# Substitutions in a minibinder against an LpdD-like protein

The target is an LpdD-like chaperone-like domain-containing protein from Erysipelotrichales, possibly just one domain of it.

Target sequence: MRGICMKRTIEWMGKDLVIHVYNENGHIGSVVTGEPYIKENETHVTFNTWNQLGHKDDIVATMYVKAAVMKYHCVVSCICGIHLDHITPLEMQAIFNWVKEDIKTL

Starting binder, 72 residues: QKKKIYKLDKSFLKEREGEEGYEVLKVLYEMAELFSDDNIPNVEMEFDYDNTRYELYVDENKTPYVYFEKLN

A model of the two together, with the target as the first chain:
Amino acid sequence: MRGICMKRTIEWMGKDLVIHVYNENGHIGSVVTGEPYIKENETHVTFNTWNQLGHKDDIVATMYVKAAVMKYHCVVSCICGIHLDHITPLEMQAIFNWVKEDIKTL
Amino acid sequence: QKKKIYKLDKSFLKEREGEEGYEVLKVLYEMAELFSDDNIPNVEMEFDYDNTRYELYVDENKTPYVYFEKLN
């Protein structure tokens, strides 16, 4: 199994967050933006998703946006670009496991 | 024609032990558990592997389903 070579950056834009998640050969596959709102004293997230045709990056981006909005209570936008030619199921699992662990450090 | 979609649970997985594609379905089952643990509903994934198209769907009740077909 080849290395997945994942990277993540996080930057403040005023009080809001911008997150980039990508691998070495990644290009923009998905952009997800989340906005917090309060309903019955609980924080909820409303999402807006843009996908390039045939990409699955929106799942990864959504995971980051949900976690960041619930932690920081601000607008979050995540740009995700993950590309592996002929990705295998084990590589896909490795990516999602990496994401789950990385989210703990937000 | 309608696709035949299978509920992806331990019983379905056990029935297919030793068959072609079992390891892919096992990985899909484990990913579905990850999405359920993180409360991510309505997940849809599609990918091609070993001349087979796989689709994973996790509905709003966190119930995973799978569909797969050989590619020509």

The site is largely helical, with nonpolar target residues such as Ile59, Met63, Pro89, Met92 and Phe96 alongside Lys66, Gln93 and Lys100. The binder meets it with its second helix, a loop and its first strand.

All structures and effects on binding here come from computation, not measurement. Substitutions are made in the best binder so far, called the parent.

## Design 1

Problem: Is Met31→Arg/Tyr49→Phe a good or bad idea for binding?

Solution: A bad idea; predicted binding drops, and the parent stays. In the parent's helix, Met31 lies against target Met92, Gln93 and Phe96, while strand residue Tyr49 meets target Thr88 and Pro89. The variant cannot be placed reliably. Burying arginine's charge is a plausible cause, though neither substitution is tested alone.

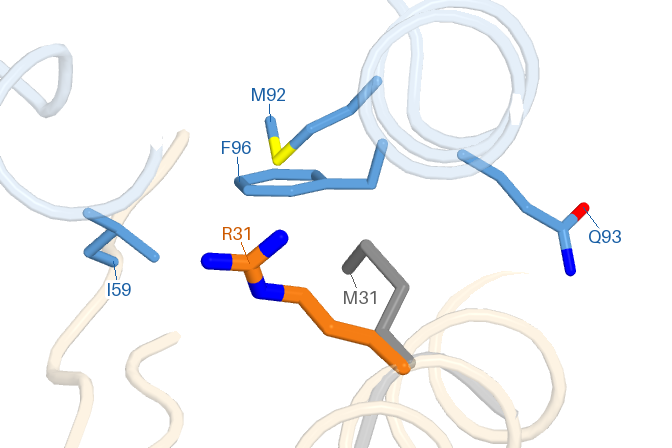
Met31→Arg, overlaid on the parent's pose, with the old side chain gray, the new one orange, and target Ile59, Met92, Gln93 and Phe96 blue. The close-ups each come from a single predicted structure, whose polar contacts are dashed; a bond that most other predictions lack is treated as absent in the text.

## Design 2

Problem: Indicate whether Glu30→Asn/Tyr49→Gln raises, lowers or preserves binding.

Solution: It raises predicted binding greatly, and this becomes the parent. Helix position 30 loses its hydrogen bond to target Gln93, and Gln49 only grazes target Thr88 and Pro89. Elsewhere, binder Asp38 gains a salt bridge to target Lys100, and binder Met31 and Phe47 reach target Pro89 and Thr88, respectively. Smaller side chains may let their neighbours settle closer.

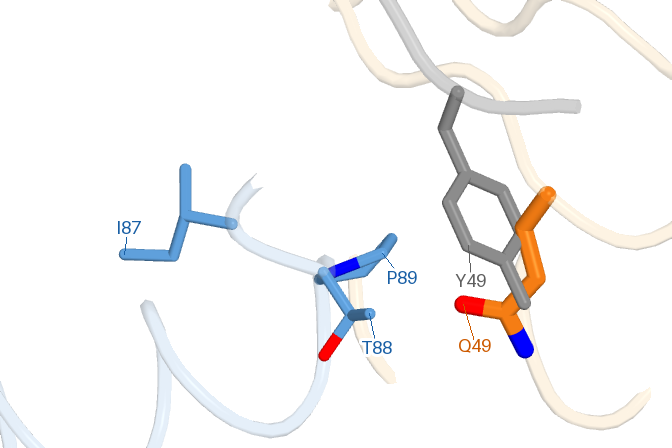
Tyr49→Gln beside target Ile87, Thr88 and Pro89.

## Design 3

Problem: Would swapping the parent for the Leu34→Glu variant improve binding?

Solution: No, it is a large predicted setback. Leu34, in the helix, rests on target Phe96 and Lys100; with glutamate, no dependable complex emerges. A carboxylate probably sits poorly against the aromatic ring, even with a lysine nearby. Leucine stays.

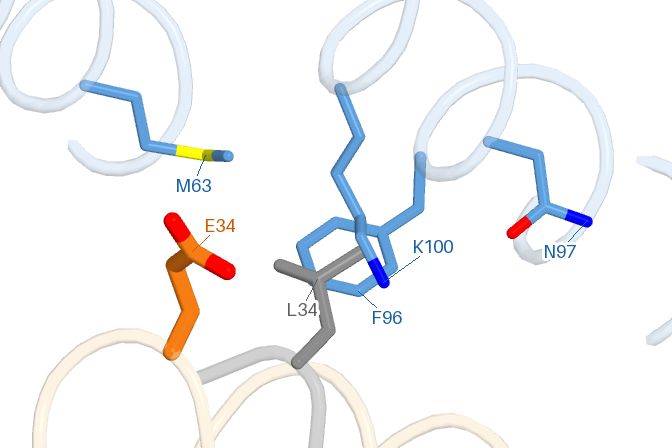
Leu34→Glu with target Met63, Phe96, Asn97 and Lys100.

## Design 4

Problem: If the binder carried Asp38→Phe, would binding get stronger?

Solution: Yes, it is predicted to strengthen, and the substitution is kept. This helix position trades its salt bridge with target Lys100 for packing against target Met63, Lys100 and Ile103, plus a backbone hydrogen bond to target Lys66. Covering that nonpolar patch seems worth more than the charge pair.

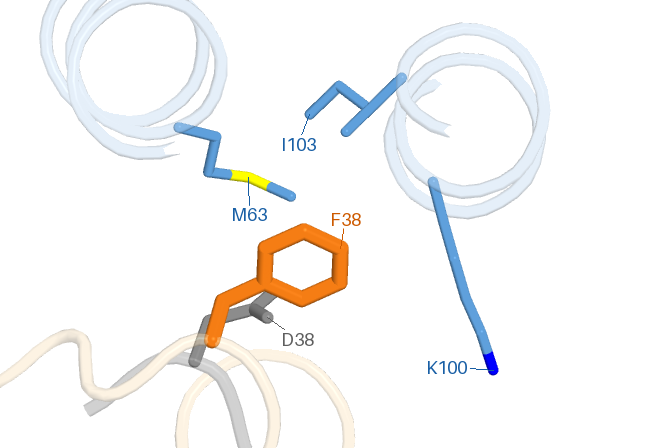
Asp38→Phe with target Met63, Lys100 and Ile103.

## Design 5

Problem: Val27→Phe/Phe47→Ile: good idea or bad?

Solution: Bad; computed binding drops sharply, and neither is kept. Helix residue Val27 contacts target Pro89, Leu90 and Gln93, and strand residue Phe47 contacts target Thr88, Pro89 and Met92. The variant has no trustworthy placement. It may crowd one side of the proline while leaving a gap on the other.

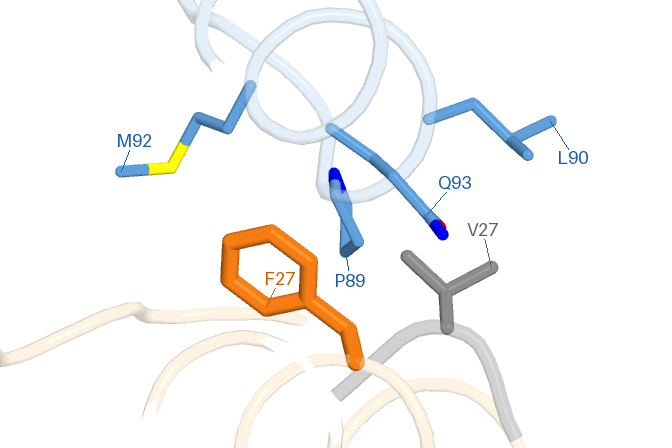
Val27→Phe near target Pro89, Leu90, Met92 and Gln93.

## Design 6

Problem: Does Asn30→Ser/Phe38→Arg/Gln49→Met raise, lower or preserve binding?

Solution: It lowers predicted binding greatly, so the parent stands. In the parent, Asn30 hydrogen-bonds to target Gln93, Phe38 covers the patch around target Met63, and Gln49 skims target Thr88 and Pro89. The variant's contacts are uncertain. Arginine could be repelled by target Lys100, but the three effects cannot be separated.

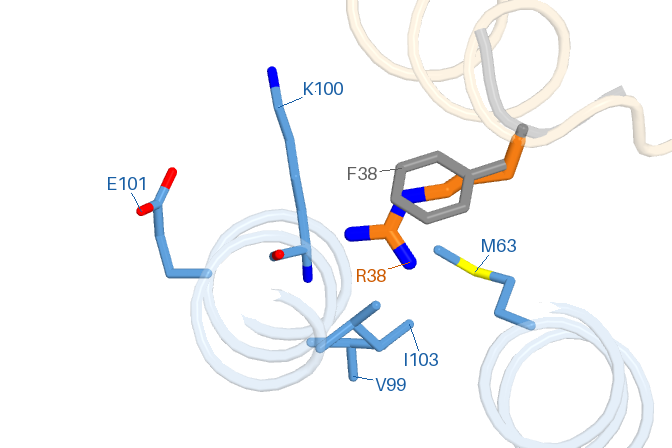
Phe38→Arg, overlaid on the parent's pose, near target Met63, Lys100 and Ile103.

## Design 7

Problem: Would Val24→Asp/Val27→Ala/Glu44→Asp improve on the parent?

Solution: Yes, an improvement is predicted, and all three carry forward. Each keeps its partners: helix residue Asp24 meets target Pro89, Ala27 meets target Pro89, Leu90 and Gln93, and strand residue Asp44 retains a backbone hydrogen bond to target Lys56. Binder Leu28 and Met31 gain contact with target Pro89, while some packing on target Ile59, Met63 and Phe96 is lost. Alanine may let the helix approach the proline, though no single substitution can be credited.

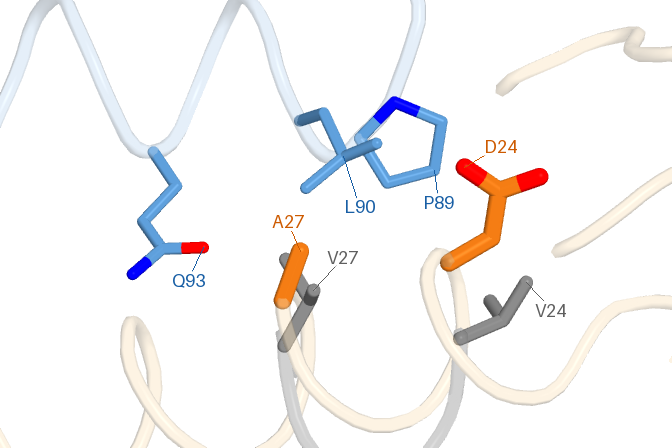
Val24→Asp/Val27→Ala with target Pro89, Leu90 and Gln93.

## Design 8

Problem: With Leu34→Ile, would the binder hold the target more tightly?

Solution: Yes, modelled binding strengthens, giving a new parent. Position 34 stays on target Phe96 and exchanges target Lys100 for Asn97. Binder Met31 and Phe35 regain target Phe96 and Ile59, respectively. Isoleucine is similarly hydrophobic but branches nearer the backbone, which may seat the helix better.

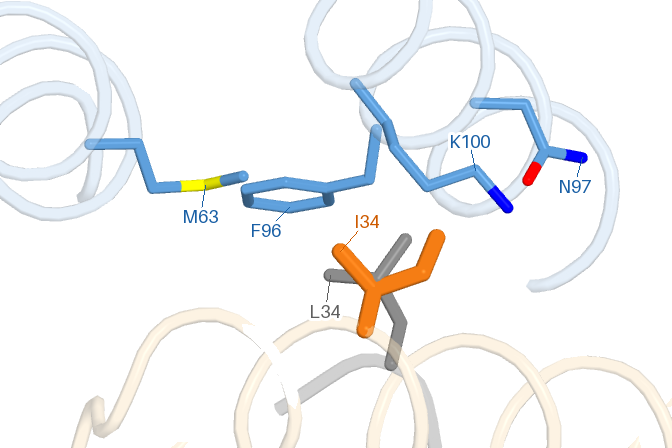
Leu34→Ile with target Met63, Phe96, Asn97 and Lys100.

## Design 9

Problem: Is Phe47→Gly a good or bad idea?

Solution: A bad idea; predicted affinity falls steeply, so phenylalanine stays. Its ring spans target Ile87, Thr88, Pro89 and Met92, whereas glycine makes no lasting contact. New packing by binder Met45 on target Ile59 and Met92 apparently cannot compensate. Glycine likely leaves a cavity and may also loosen the strand.

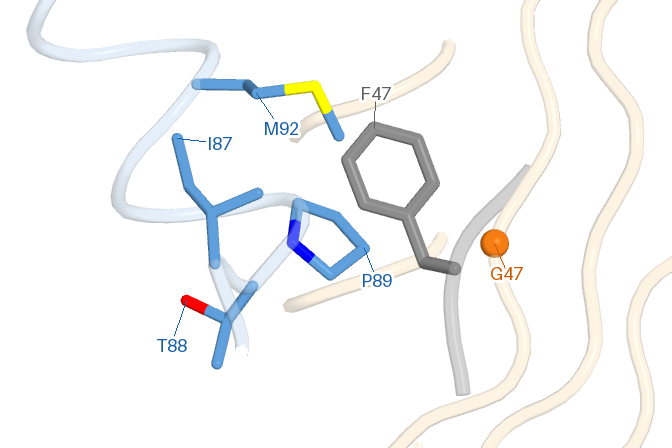
Phe47→Gly with target Ile87, Thr88, Pro89 and Met92.

## Design 10

Problem: Indicate whether Glu23→Ile/Asn30→Tyr raises, lowers or preserves binding.

Solution: It roughly preserves predicted binding, and the parent remains. Ile23, in the helix, packs against target Leu90, which glutamate only brushed, and Tyr30 lies on target Gln93 as asparagine did. The added contact may be too peripheral to matter.

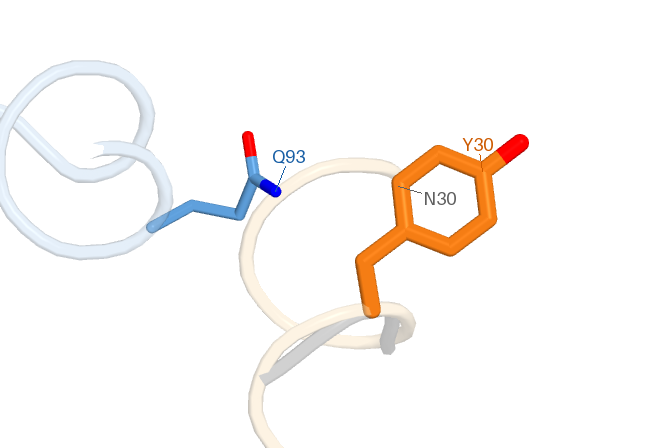
Asn30→Tyr beside target Gln93.

## Design 11

Problem: Would replacing the parent with the Glu23→Val variant be an improvement?

Solution: No, the prediction is a lateral change, which is not adopted. Valine loses the faint contact with target Leu90. Binder Met45 picks up target Lys56, to no evident benefit.

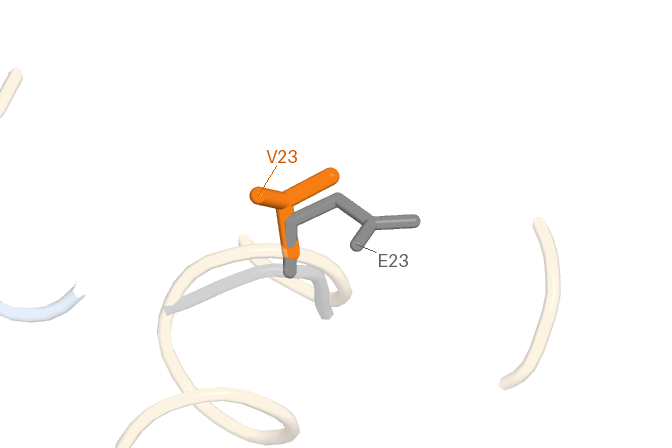
Glu23→Val, with no target residue close enough to draw.

## Design 12

Problem: If the binder carried Asn30→Leu/Ile34→Ala/Phe47→Asp, would binding strengthen?

Solution: No, it is expected to weaken greatly, and the parent is retained. The parent's residues contact target Gln93, Phe96 and the patch around Pro89, respectively; the variant finds no convincing fit. Shrinking one hydrophobic contact while putting a charge into another probably explains the loss, although each substitution's share is unknown.

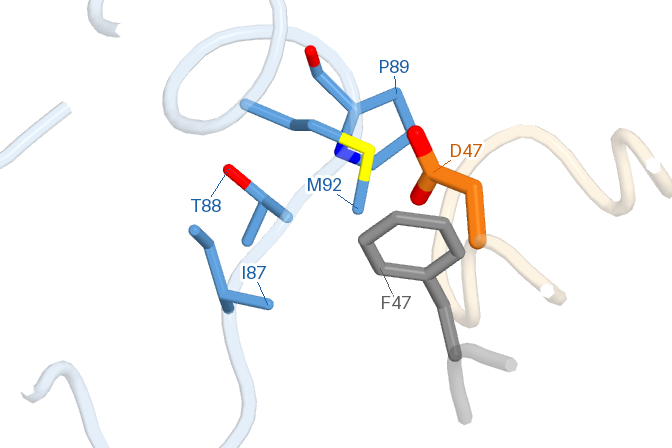
Phe47→Asp with target Ile87, Thr88, Pro89 and Met92.

## Design 13

Problem: Asn30→Glu: good idea or bad?

Solution: Neither, really. Predicted binding holds steady, and asparagine stays. Both side chains rest against target Gln93. This reversal hints that Tyr49→Gln mattered more in Design 2, though the surrounding binder has since changed.

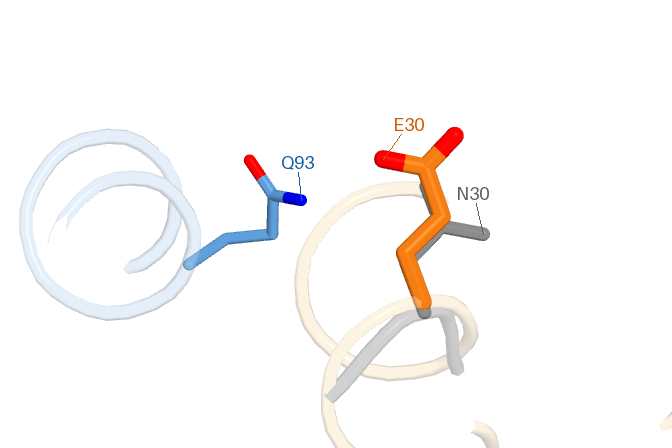
Asn30→Glu beside target Gln93.

## Design 14

Problem: Does Glu23→Met raise, lower or preserve binding?

Solution: It leaves computed binding about the same and is not kept. Methionine, like glutamate, scarcely reaches target Leu90, so it probably buries little extra surface.

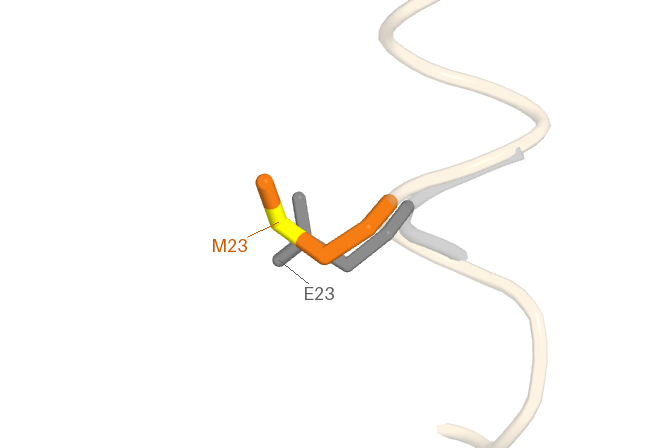
Glu23→Met, with no target residue within drawing range.

## Design 15

Problem: Would the Lys2→Met variant improve on the parent?

Solution: No, it is a sideways move in predicted binding, and the parent stands. This loop position makes no consistent target contact with either side chain, which likely explains the indifference.

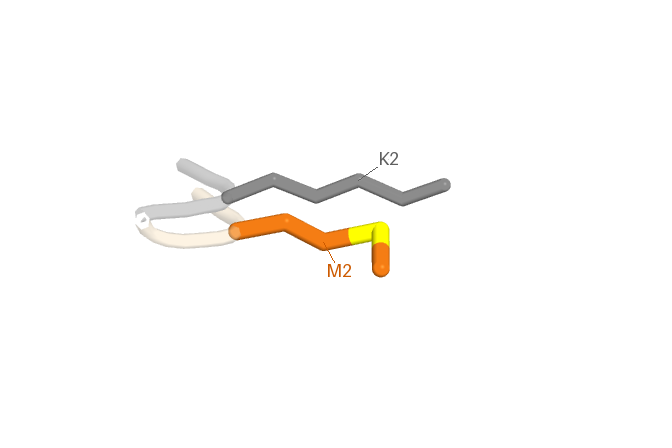
Lys2→Met, with no target residue near enough to show.

## Design 16

Problem: Would Glu23→Leu/Leu28→Lys/Phe47→Ile make binding stronger?

Solution: No, predicted binding becomes much weaker, and none is kept. In the parent, Glu23 hardly meets the target, but helix residue Leu28 and strand residue Phe47 both press on target Pro89. The variant's placement is unreliable. Since position 23 tolerates other hydrophobic residues, the new charge at 28, the lost ring at 47, or both are likelier causes.

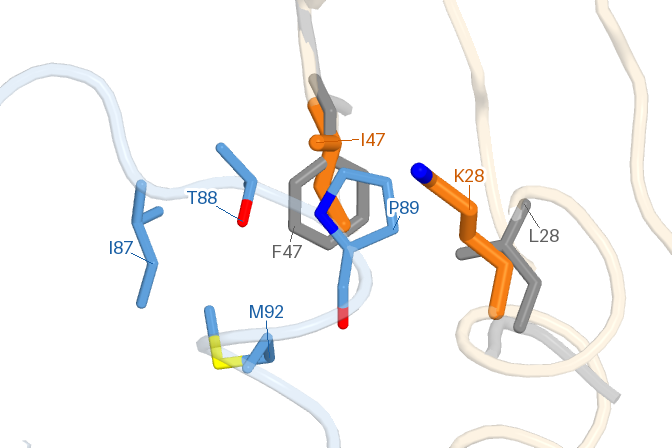
Leu28→Lys/Phe47→Ile, overlaid on the parent's pose, with target Ile87, Thr88, Pro89 and Met92.

## What this target wants

The best binder overall is Design 8, with a confidently modelled interface and far better predicted binding than the start. It carries Val24→Asp/Val27→Ala/Glu30→Asn/Leu34→Ile/Asp38→Phe/Glu44→Asp/Tyr49→Gln.

Final sequence: QKKKIYKLDKSFLKEREGEEGYEDLKALYNMAEIFSDFNIPNVDMEFDQDNTRYELYVDENKTPYVYFEKLN

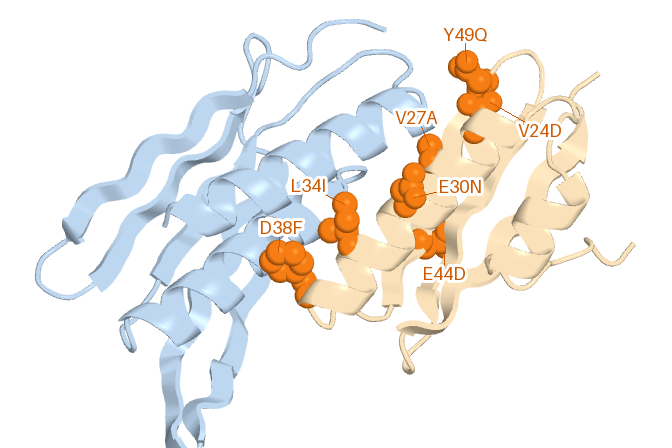
The final complex, with the target pale blue, the binder pale orange and side chains that differ from the start as orange spheres.

The predictions favor a hydrophobic face with an aromatic ring toward each end: binder Phe47 against target Ile87, Thr88, Pro89 and Met92, and binder Phe38 against target Met63, Lys100 and Ile103. Between them, binder Met31, Ile34 and Phe35 gather around target Phe96, with isoleucine preferred to leucine at 34. Backbone hydrogen bonds to target Lys56 and Lys66 complete the interface.

A small residue at binder position 27 and glutamine at 49 also appear favored, though both arrive with other substitutions. Binder positions 2 and 23 tolerate change without gain, as does 30 with glutamate or tyrosine.

The predictions argue against glutamate at binder position 34 and against removing the ring at 47. On the weaker evidence of combined substitutions, they also discourage bulk at 27 and positive charge at 28, 31 or 38.